# Editing a minibinder against a Brassica yippee-like protein

The target is a yippee-like protein from Brassica, possibly just one domain of it. The site centres on an exposed strand and the loops beside it. All structures and binding effects here are model predictions, and experiments might show something different.

Target sequence: MGRVFIVDLEGQIYSCKHCNTHLTKEQDIMSKSFQCRYGQAYLFNEVVNISTGNEEDRMLMTGLHTVTDIFCVGCGSNVGWKYVTAHDINQKYKEGKSVLELYKIVGPYDSNDLVCQEISRLEI

Starting binder, 65 residues: QLLKKLIEKEYKKFAKKYPNSKMGFLFDIDGNLEYIRLKGMSKKDAKEFWKDMQKIFKKYPEFKQ

Co-folded model of the target and the binder:
Amino acid sequence: MGRVFIVDLEGQIYSCKHCNTHLTKEQDIMSKSFQCRYGQAYLFNEVVNISTGNEEDRMLMTGLHTVTDIFCVGCGSNVGWKYVTAHDINQKYKEGKSVLELYKIVGPYDSNDLVCQEISRLEI
Amino acid sequence: QLLKKLIEKEYKKFAKKYPNSKMGFLFDIDGNLEYIRLKGMSKKDAKEFWKDMQKIFKKYPEFKQ
């Protein structure tokens, strides 16, 4: 059996609010115009250190999508969803991309800035 | 709150029109519709259902977001 596979990111990163596991980079933001039940959400090109739930069909305000919930591998918290299929041609840019709900993550902060890292740890 | 009452009123029609499907309406904290969870609904039926919902949204334009 291999080691548990946790990726450490560098640069301006967003992390899981509950366990500080790295999830994505600010440079991976594709759109800040998403919303979730409890506020703002961002669409990201790539998110790491997550597991996926079962596929689920959702009718969004932009049409039919198939998604999976995504969970932080460090603590199991739901952090957003990943688009599997977007059935409208104008929405296909979302496929393979993930939405993170802002109230469930912390950042962005520089992974190499010891002052920023310390402050972010204290602001739970 | 008005949208929730309207959807509850219309739900019997949806259940009759789509008898093998389940629809879960999820609202944000402000009462705006966030998304509709679909179970057991074909792509064809889902497109038709969206047209049904668009008719409701036209009647209540305050729910466009």

At the start, the binder's second strand lies along target E56 to M59, with backbone hydrogen bonds from binder I36 to target M59 and from binder L38 to target D57. The binder's second helix covers target M59, M61 and L64, while binder D28, I29 and E34 meet the loop at target R37. Each round edits the parent, meaning the best design so far.

## The hydrophobic patch and the binder's tail

Round 1 makes L33F and A46K. Binder L33, in a loop, grazes target M61, and A46, in the second helix, rests against target L64. The pair is predicted to make the binder superior to the parent, and both edits carry forward. F33 settles against target M61, as does binder F63. K46 keeps the contact with target L64 and adds a salt bridge to target D57. Lysine plausibly suits this spot because its long stem can cover a leucine while its tip reaches an acid.

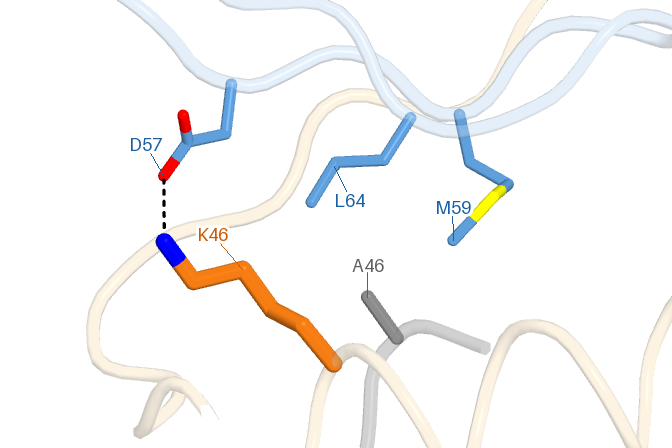
A46K beside target D57, M59 and L64, with the old side chain gray, the new one orange and target residues blue. Throughout, dashed lines are the polar contacts of just the one model drawn; the description keeps to bonds found in a majority of the models.

Round 2 makes E62G and Q65N in the binder's C-terminal tail, where neither old residue holds a steady contact. With these applied, predicted binding is enhanced, and both are kept. G62 only skims target Q35 and M61, but N65 lies against target L60 and hydrogen bonds through its backbone to target Y83 and K94. Binder F63 shifts from target M61 toward Q35. Glycine's flexibility may let the tail dock, although the two edits cannot be separated.

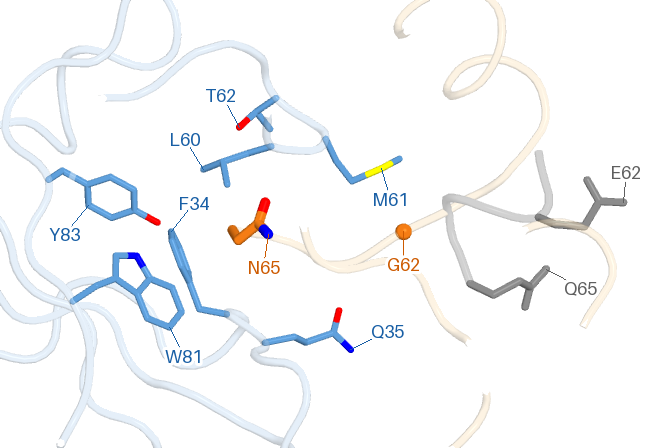
Q65N and E62G, with the old binder overlaid on the new pose, near target F34, Q35, L60, M61 and Y83.

Round 3 makes F33L alone, restoring leucine where the binder's phenylalanine presses on target M61. This is predicted to improve binding, and the variant becomes the parent. L33 has no steady target contact, so the contacts do not explain the gain. The result hints that A46K was the useful edit in round 1.

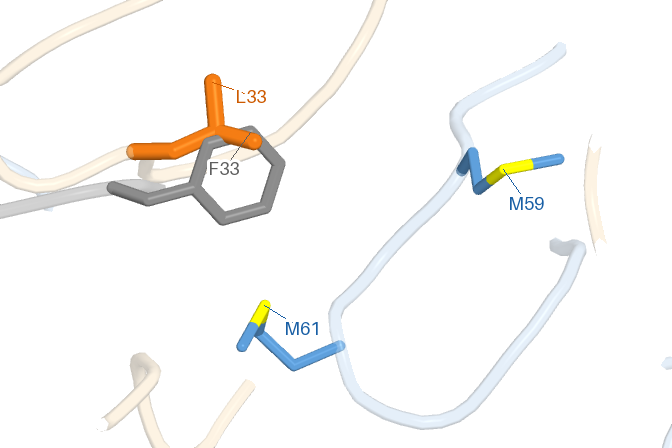
F33L near target M59 and M61.

Round 4 makes D28N and G62S. Binder D28, in the first strand, lies against target R37, and G62 skims target Q35 and M61. In modelled binding, the variant is inferior to the parent and is dropped. N28 still meets target R37 and S62 contacts target M61, but binder I36 loses its side-chain contact with target M59, and F63 leaves target C36 and R37. Removing an acid beside an arginine could be costly, as could restricting the tail.

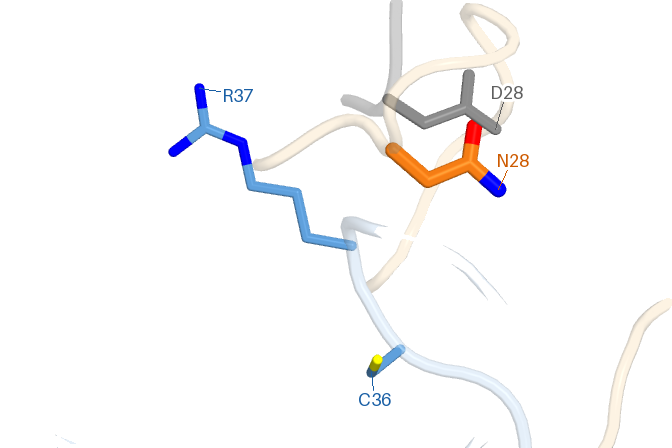
D28N beside target C36 and R37.

Round 5 makes G62A and N65D. Binder G62 has only glancing contacts, whereas N65 ties the tail to target L60, Y83 and K94. With these edits, predicted binding is sharply reduced, and the parent stays. A62 makes no steady contact, and D65 merely brushes target T62, with the tail's anchoring hydrogen bonds gone. Either a stiffer backbone or extra negative charge at the chain end may unseat the tail.

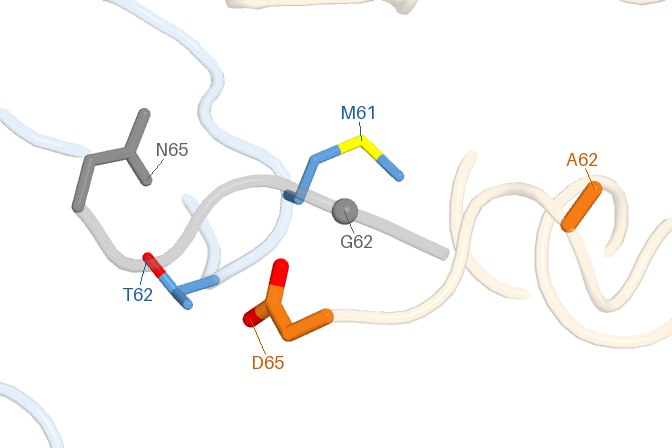
N65D and G62A, with the old binder overlaid on the new pose, near target M61 and T62.

## The paired strand and its flanks

Round 6 makes E34R, R37E and P61L. Binder E34 touches target C36 and forms a salt bridge and a hydrogen bond with target R37. Binder R37 pairs with target E56, and P61 grazes target M61. The set is predicted to impair binding severely and is discarded. The model cannot place this variant reliably. Both charge reversals would put like charges together, a likely cause, though no edit is tested alone.

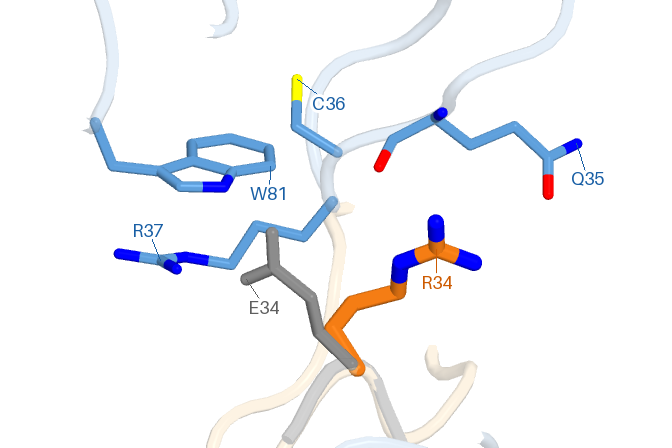
E34R, with the variant overlaid on the parent's pose, near target Q35, C36, R37 and W81.

Round 7 makes Y35E and F57Y. Binder Y35, on the paired strand, lies across target R58 and L60, and F57, in the second helix, contacts target M61. In predicted binding, the variant is far inferior to the parent and is set aside. Its position on the target is uncertain. Glutamate might attract target R58 but lacks the ring's broad face, and a hydroxyl at binder position 57 may fit poorly in hydrophobic surroundings.

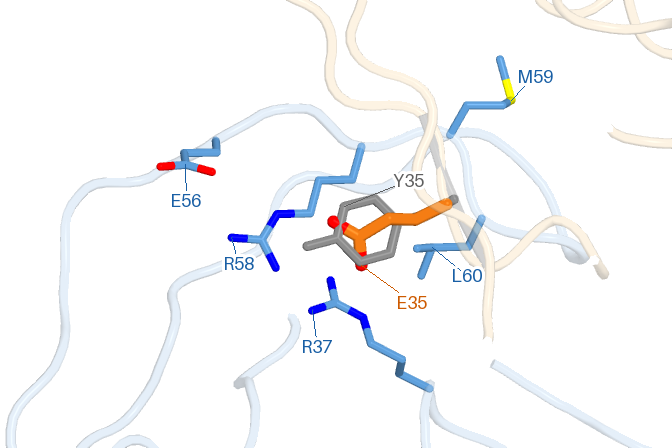
Y35E near target E56, R58, M59 and L60.

Round 8 makes K12P and F63Y. Binder K12, in the first helix, has no steady target contact, while F63 covers target Q35, C36 and R37. With both applied, computed binding is enhanced, giving a new parent. P12 stays off the target and Y63 keeps the same neighbours. Elsewhere, binder W50 reaches target L64, K64 meets target Q35, and N65 hydrogen bonds to the backbone of target M61. The benefit may come from a subtle reseating, with neither edit clearly responsible.

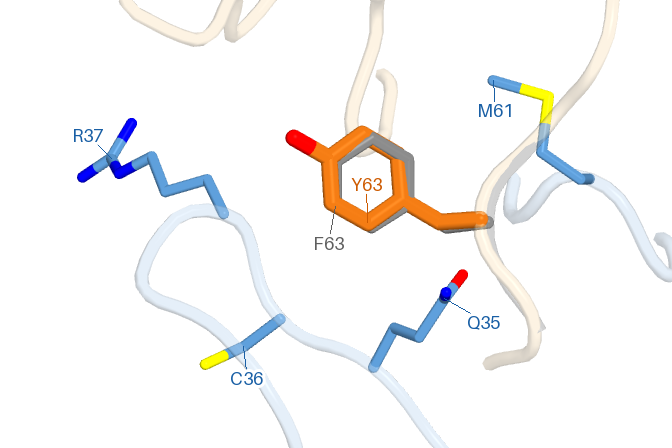
F63Y beside target Q35, C36, R37 and M61.

Round 9 makes F27Y in the binder's first strand, where the phenylalanine hardly reaches target R37. The edit is predicted to make no real difference to binding and is not kept. Y27 is just as peripheral, though binder D28 regains a contact with target R37. There appears to be room for the hydroxyl but no useful partner.

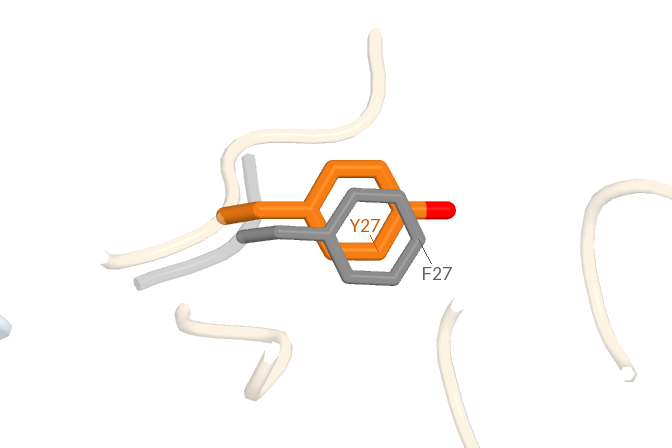
F27Y, with no target residue close enough to draw.

Round 10 makes L38Y, K47L and F57Y. Binder L38 bonds to the backbone of target D57 and touches target M59, K47 grazes target L64, and F57 contacts target M61. The modelled binding is inferior to the parent's, so the edits are dropped. Y38 spreads over target D57, R58, M59 and L64, L47 reaches target L64 and H87, and Y57 stays on target M61. However, the backbone bond at binder position 38 disappears, and binder K46 leaves target L64. The bulky ring may pry the strands apart, a cost that added surface contact would not necessarily repay.

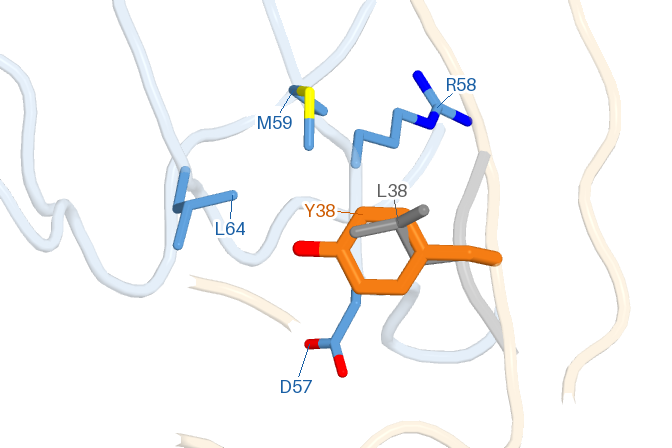
L38Y among target D57, R58, M59 and L64.

Round 11 makes F27D, I36D and N65I. Binder F27 is marginal to the interface, I36 meets target M59 through both backbone and side chain, and N65 anchors the tail. With these applied, predicted binding is greatly reduced, and the parent stands. No dependable binding arrangement emerges. Aspartate is a poor strand former and a poor neighbour for methionine, so I36D is suspect, but the other edits could also disturb the fold or the tail.

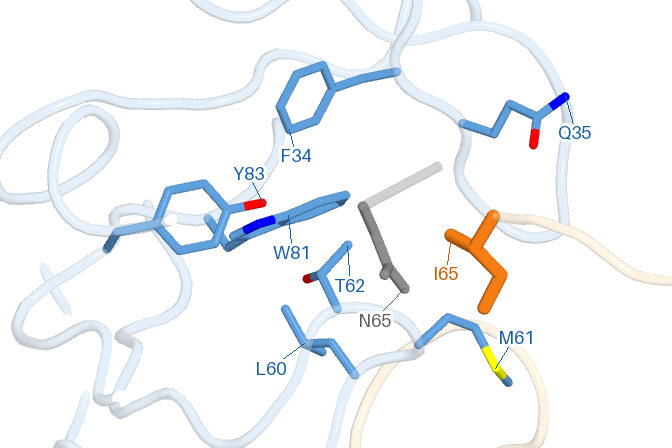
N65I, with the variant overlaid on the parent's pose, near target F34, Q35, L60, M61 and Y83.

## The loop around target R37

Round 12 makes E34L and Y63A. Binder E34 holds its salt bridge to target R37, and Y63 covers target Q35, C36 and R37. The pair is predicted to leave binding about unchanged and is not carried forward. L34 now spans those same target residues, while A63 touches only Q35. Binder I29 gains a backbone hydrogen bond to target R37 and a contact with target Y38. Leucine seems to take over the ring's covering role, and the salt bridge looks dispensable.

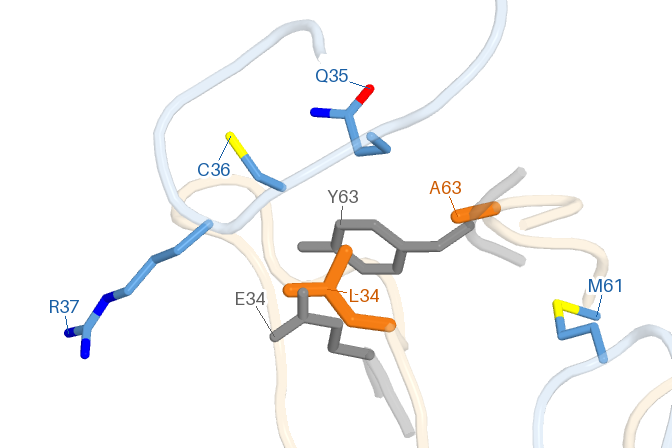
E34L and Y63A near target Q35, C36, R37 and M61.

Round 13 makes L6E, E34L and P61K. Binder L6, in the first helix, and P61, in the tail, lack steady target contacts, while E34 engages target C36 and R37. In predicted binding, this variant is superior to the parent and replaces it. L34 again covers target Q35 to R37, and the backbone bond from binder I29 to target R37 returns. E6 stays off the target, K61 brushes target M61, and binder L3 now rests on that methionine. Nonpolar cover on the loop may help, but the credit cannot be assigned to one edit.

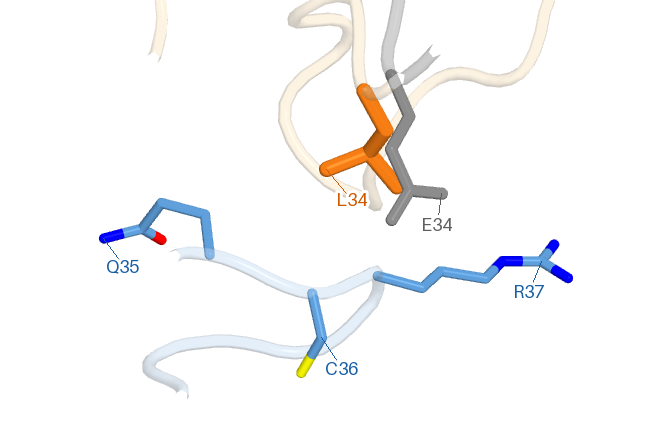
E34L beside target Q35, C36 and R37.

## The faces around target D57 to L60

Round 14 makes Y35K and K46L. Binder Y35 covers target R58 and L60, and K46 spans target D57 and L64. With these applied, computed binding is strongly reduced, and neither is kept. The model finds no convincing placement. Lysine at binder position 35 would face an arginine without the ring's flat surface, and leucine at 46 cannot form the salt bridge, so both may contribute.

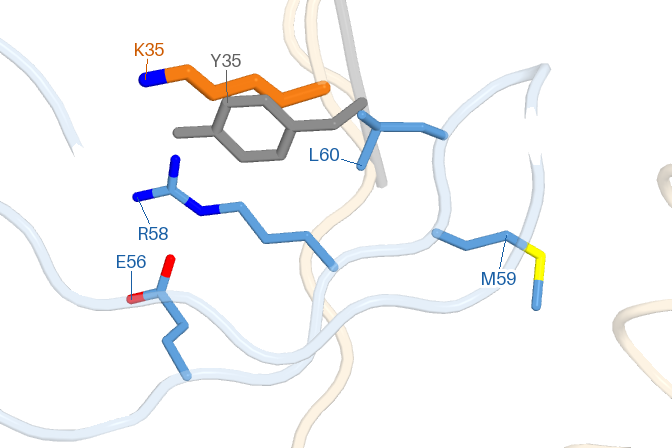
Y35K, with the variant overlaid on the parent's pose, near target E56, R58, M59 and L60.

Round 15 makes Y35L and Y63F. Binder Y35 lies over target R58 and L60, and Y63 now touches just target Q35. The pair is predicted to impair binding greatly and is dropped. F63 keeps its contact, but L35 reaches only target R58, leaving L60. Since earlier parents tolerated F63, Y35L is the likelier cause. Hydrophobicity alone appears insufficient here without the reach of a ring.

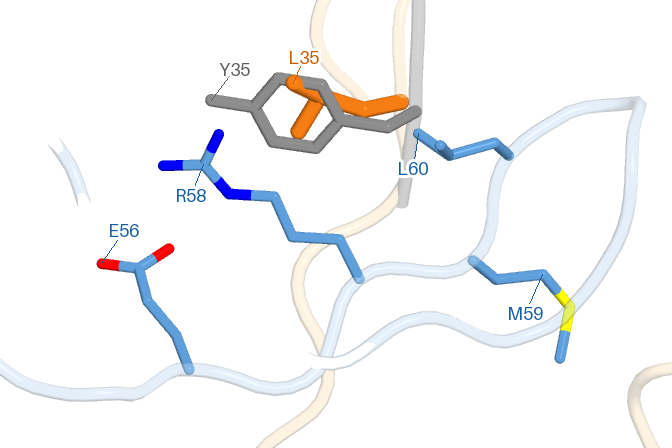
Y35L near target E56, R58, M59 and L60.

## The binder's first strand and adjoining loop

Round 16 makes D28M and G62L. Binder D28 sits against target R37, and G62 skims target M61. In modelled binding, the variant is far inferior to the parent, which stays. M28 contacts target Q35 instead, and L62 gains nothing. Binder L34 loses target R37, L3 loses target M61, and M53 loses target M59. As in round 4, both the acid and the glycine are gone, and either loss could loosen the fit.

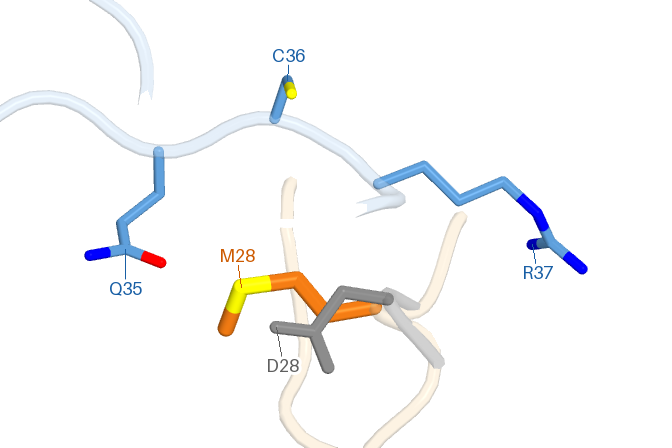
D28M near target Q35, C36 and R37.

Round 17 makes I29K. This binder loop residue bonds to the backbone of target R37 and leans on target Y38. With the edit applied, predicted binding is roughly maintained, and the parent is retained. K29 only brushes those residues, which suggests that the isoleucine's contacts add little.

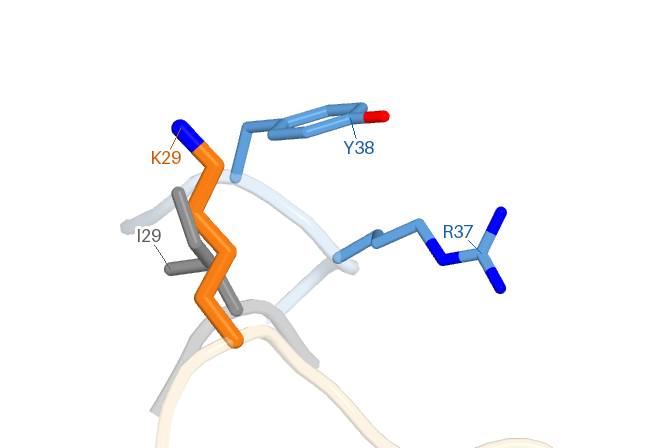
I29K beside target R37 and Y38.

Round 18 makes L3A and F27N. Binder L3, in the first helix, contacts target M61, and F27 grazes target R37. The pair is predicted to impair binding substantially and is not kept. A3 loses target M61, N27 remains peripheral, and binder I36 loses its side-chain contact with target M59. Beyond the lost methionine contacts, removing large hydrophobic residues may weaken the binder's own core.

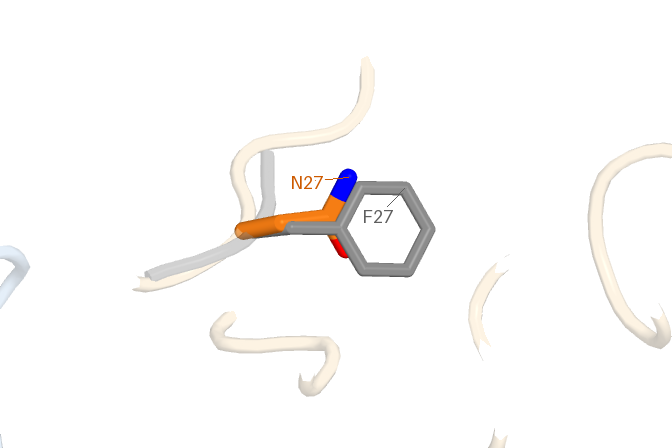
F27N, with no target residue close enough to draw.

## What the target wants

The best design is the one from round 13, carrying L6E, K12P, E34L, A46K, P61K, E62G, F63Y and Q65N. Its predicted binding is far better than that of the starting binder, and its interface is modelled with confidence.

Final sequence: QLLKKEIEKEYPKFAKKYPNSKMGFLFDIDGNLLYIRLKGMSKKDKKEFWKDMQKIFKKYKGYKN

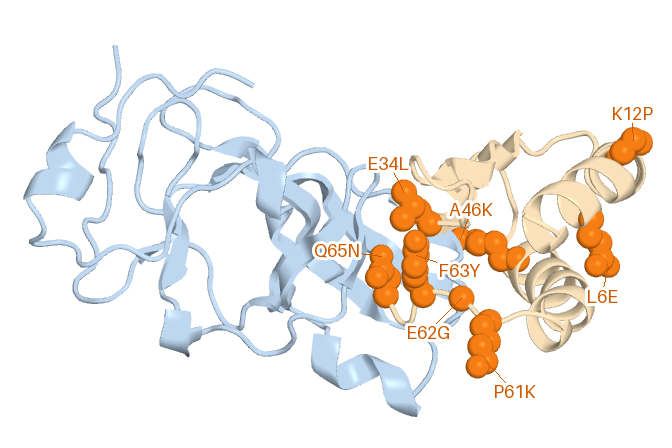
The final complex, with the target pale blue, the binder pale orange and side chains that differ from the start as orange spheres.

The predictions favor a binder strand paired with target D57 and M59, with aliphatic side chains at binder positions 36 and 38 and tyrosine at 35 across target R58 and L60. They favor hydrophobic cover for target M59 and M61, supplied by binder L3, F49, W50, M53 and F57. Positive residues at binder positions 37 and 46 complement target E56 and D57.

At the target's R37 loop, the favored designs keep aspartate at binder position 28 and accept either glutamate or leucine at 34, with leucine in the best. In the tail, they have glycine at 62 and asparagine at 65, whose backbone reaches target Y83 and K94. Binder positions 29 and 63 look more forgiving, and 27 accepts either phenylalanine or tyrosine.

The predictions argue against replacing binder Y35 or G62, putting like charges face to face, adding bulk at binder positions 33 or 38, and making 27 or 36 small and polar. Most of these cautions come from combined edits, so they are inferences about which change did the harm.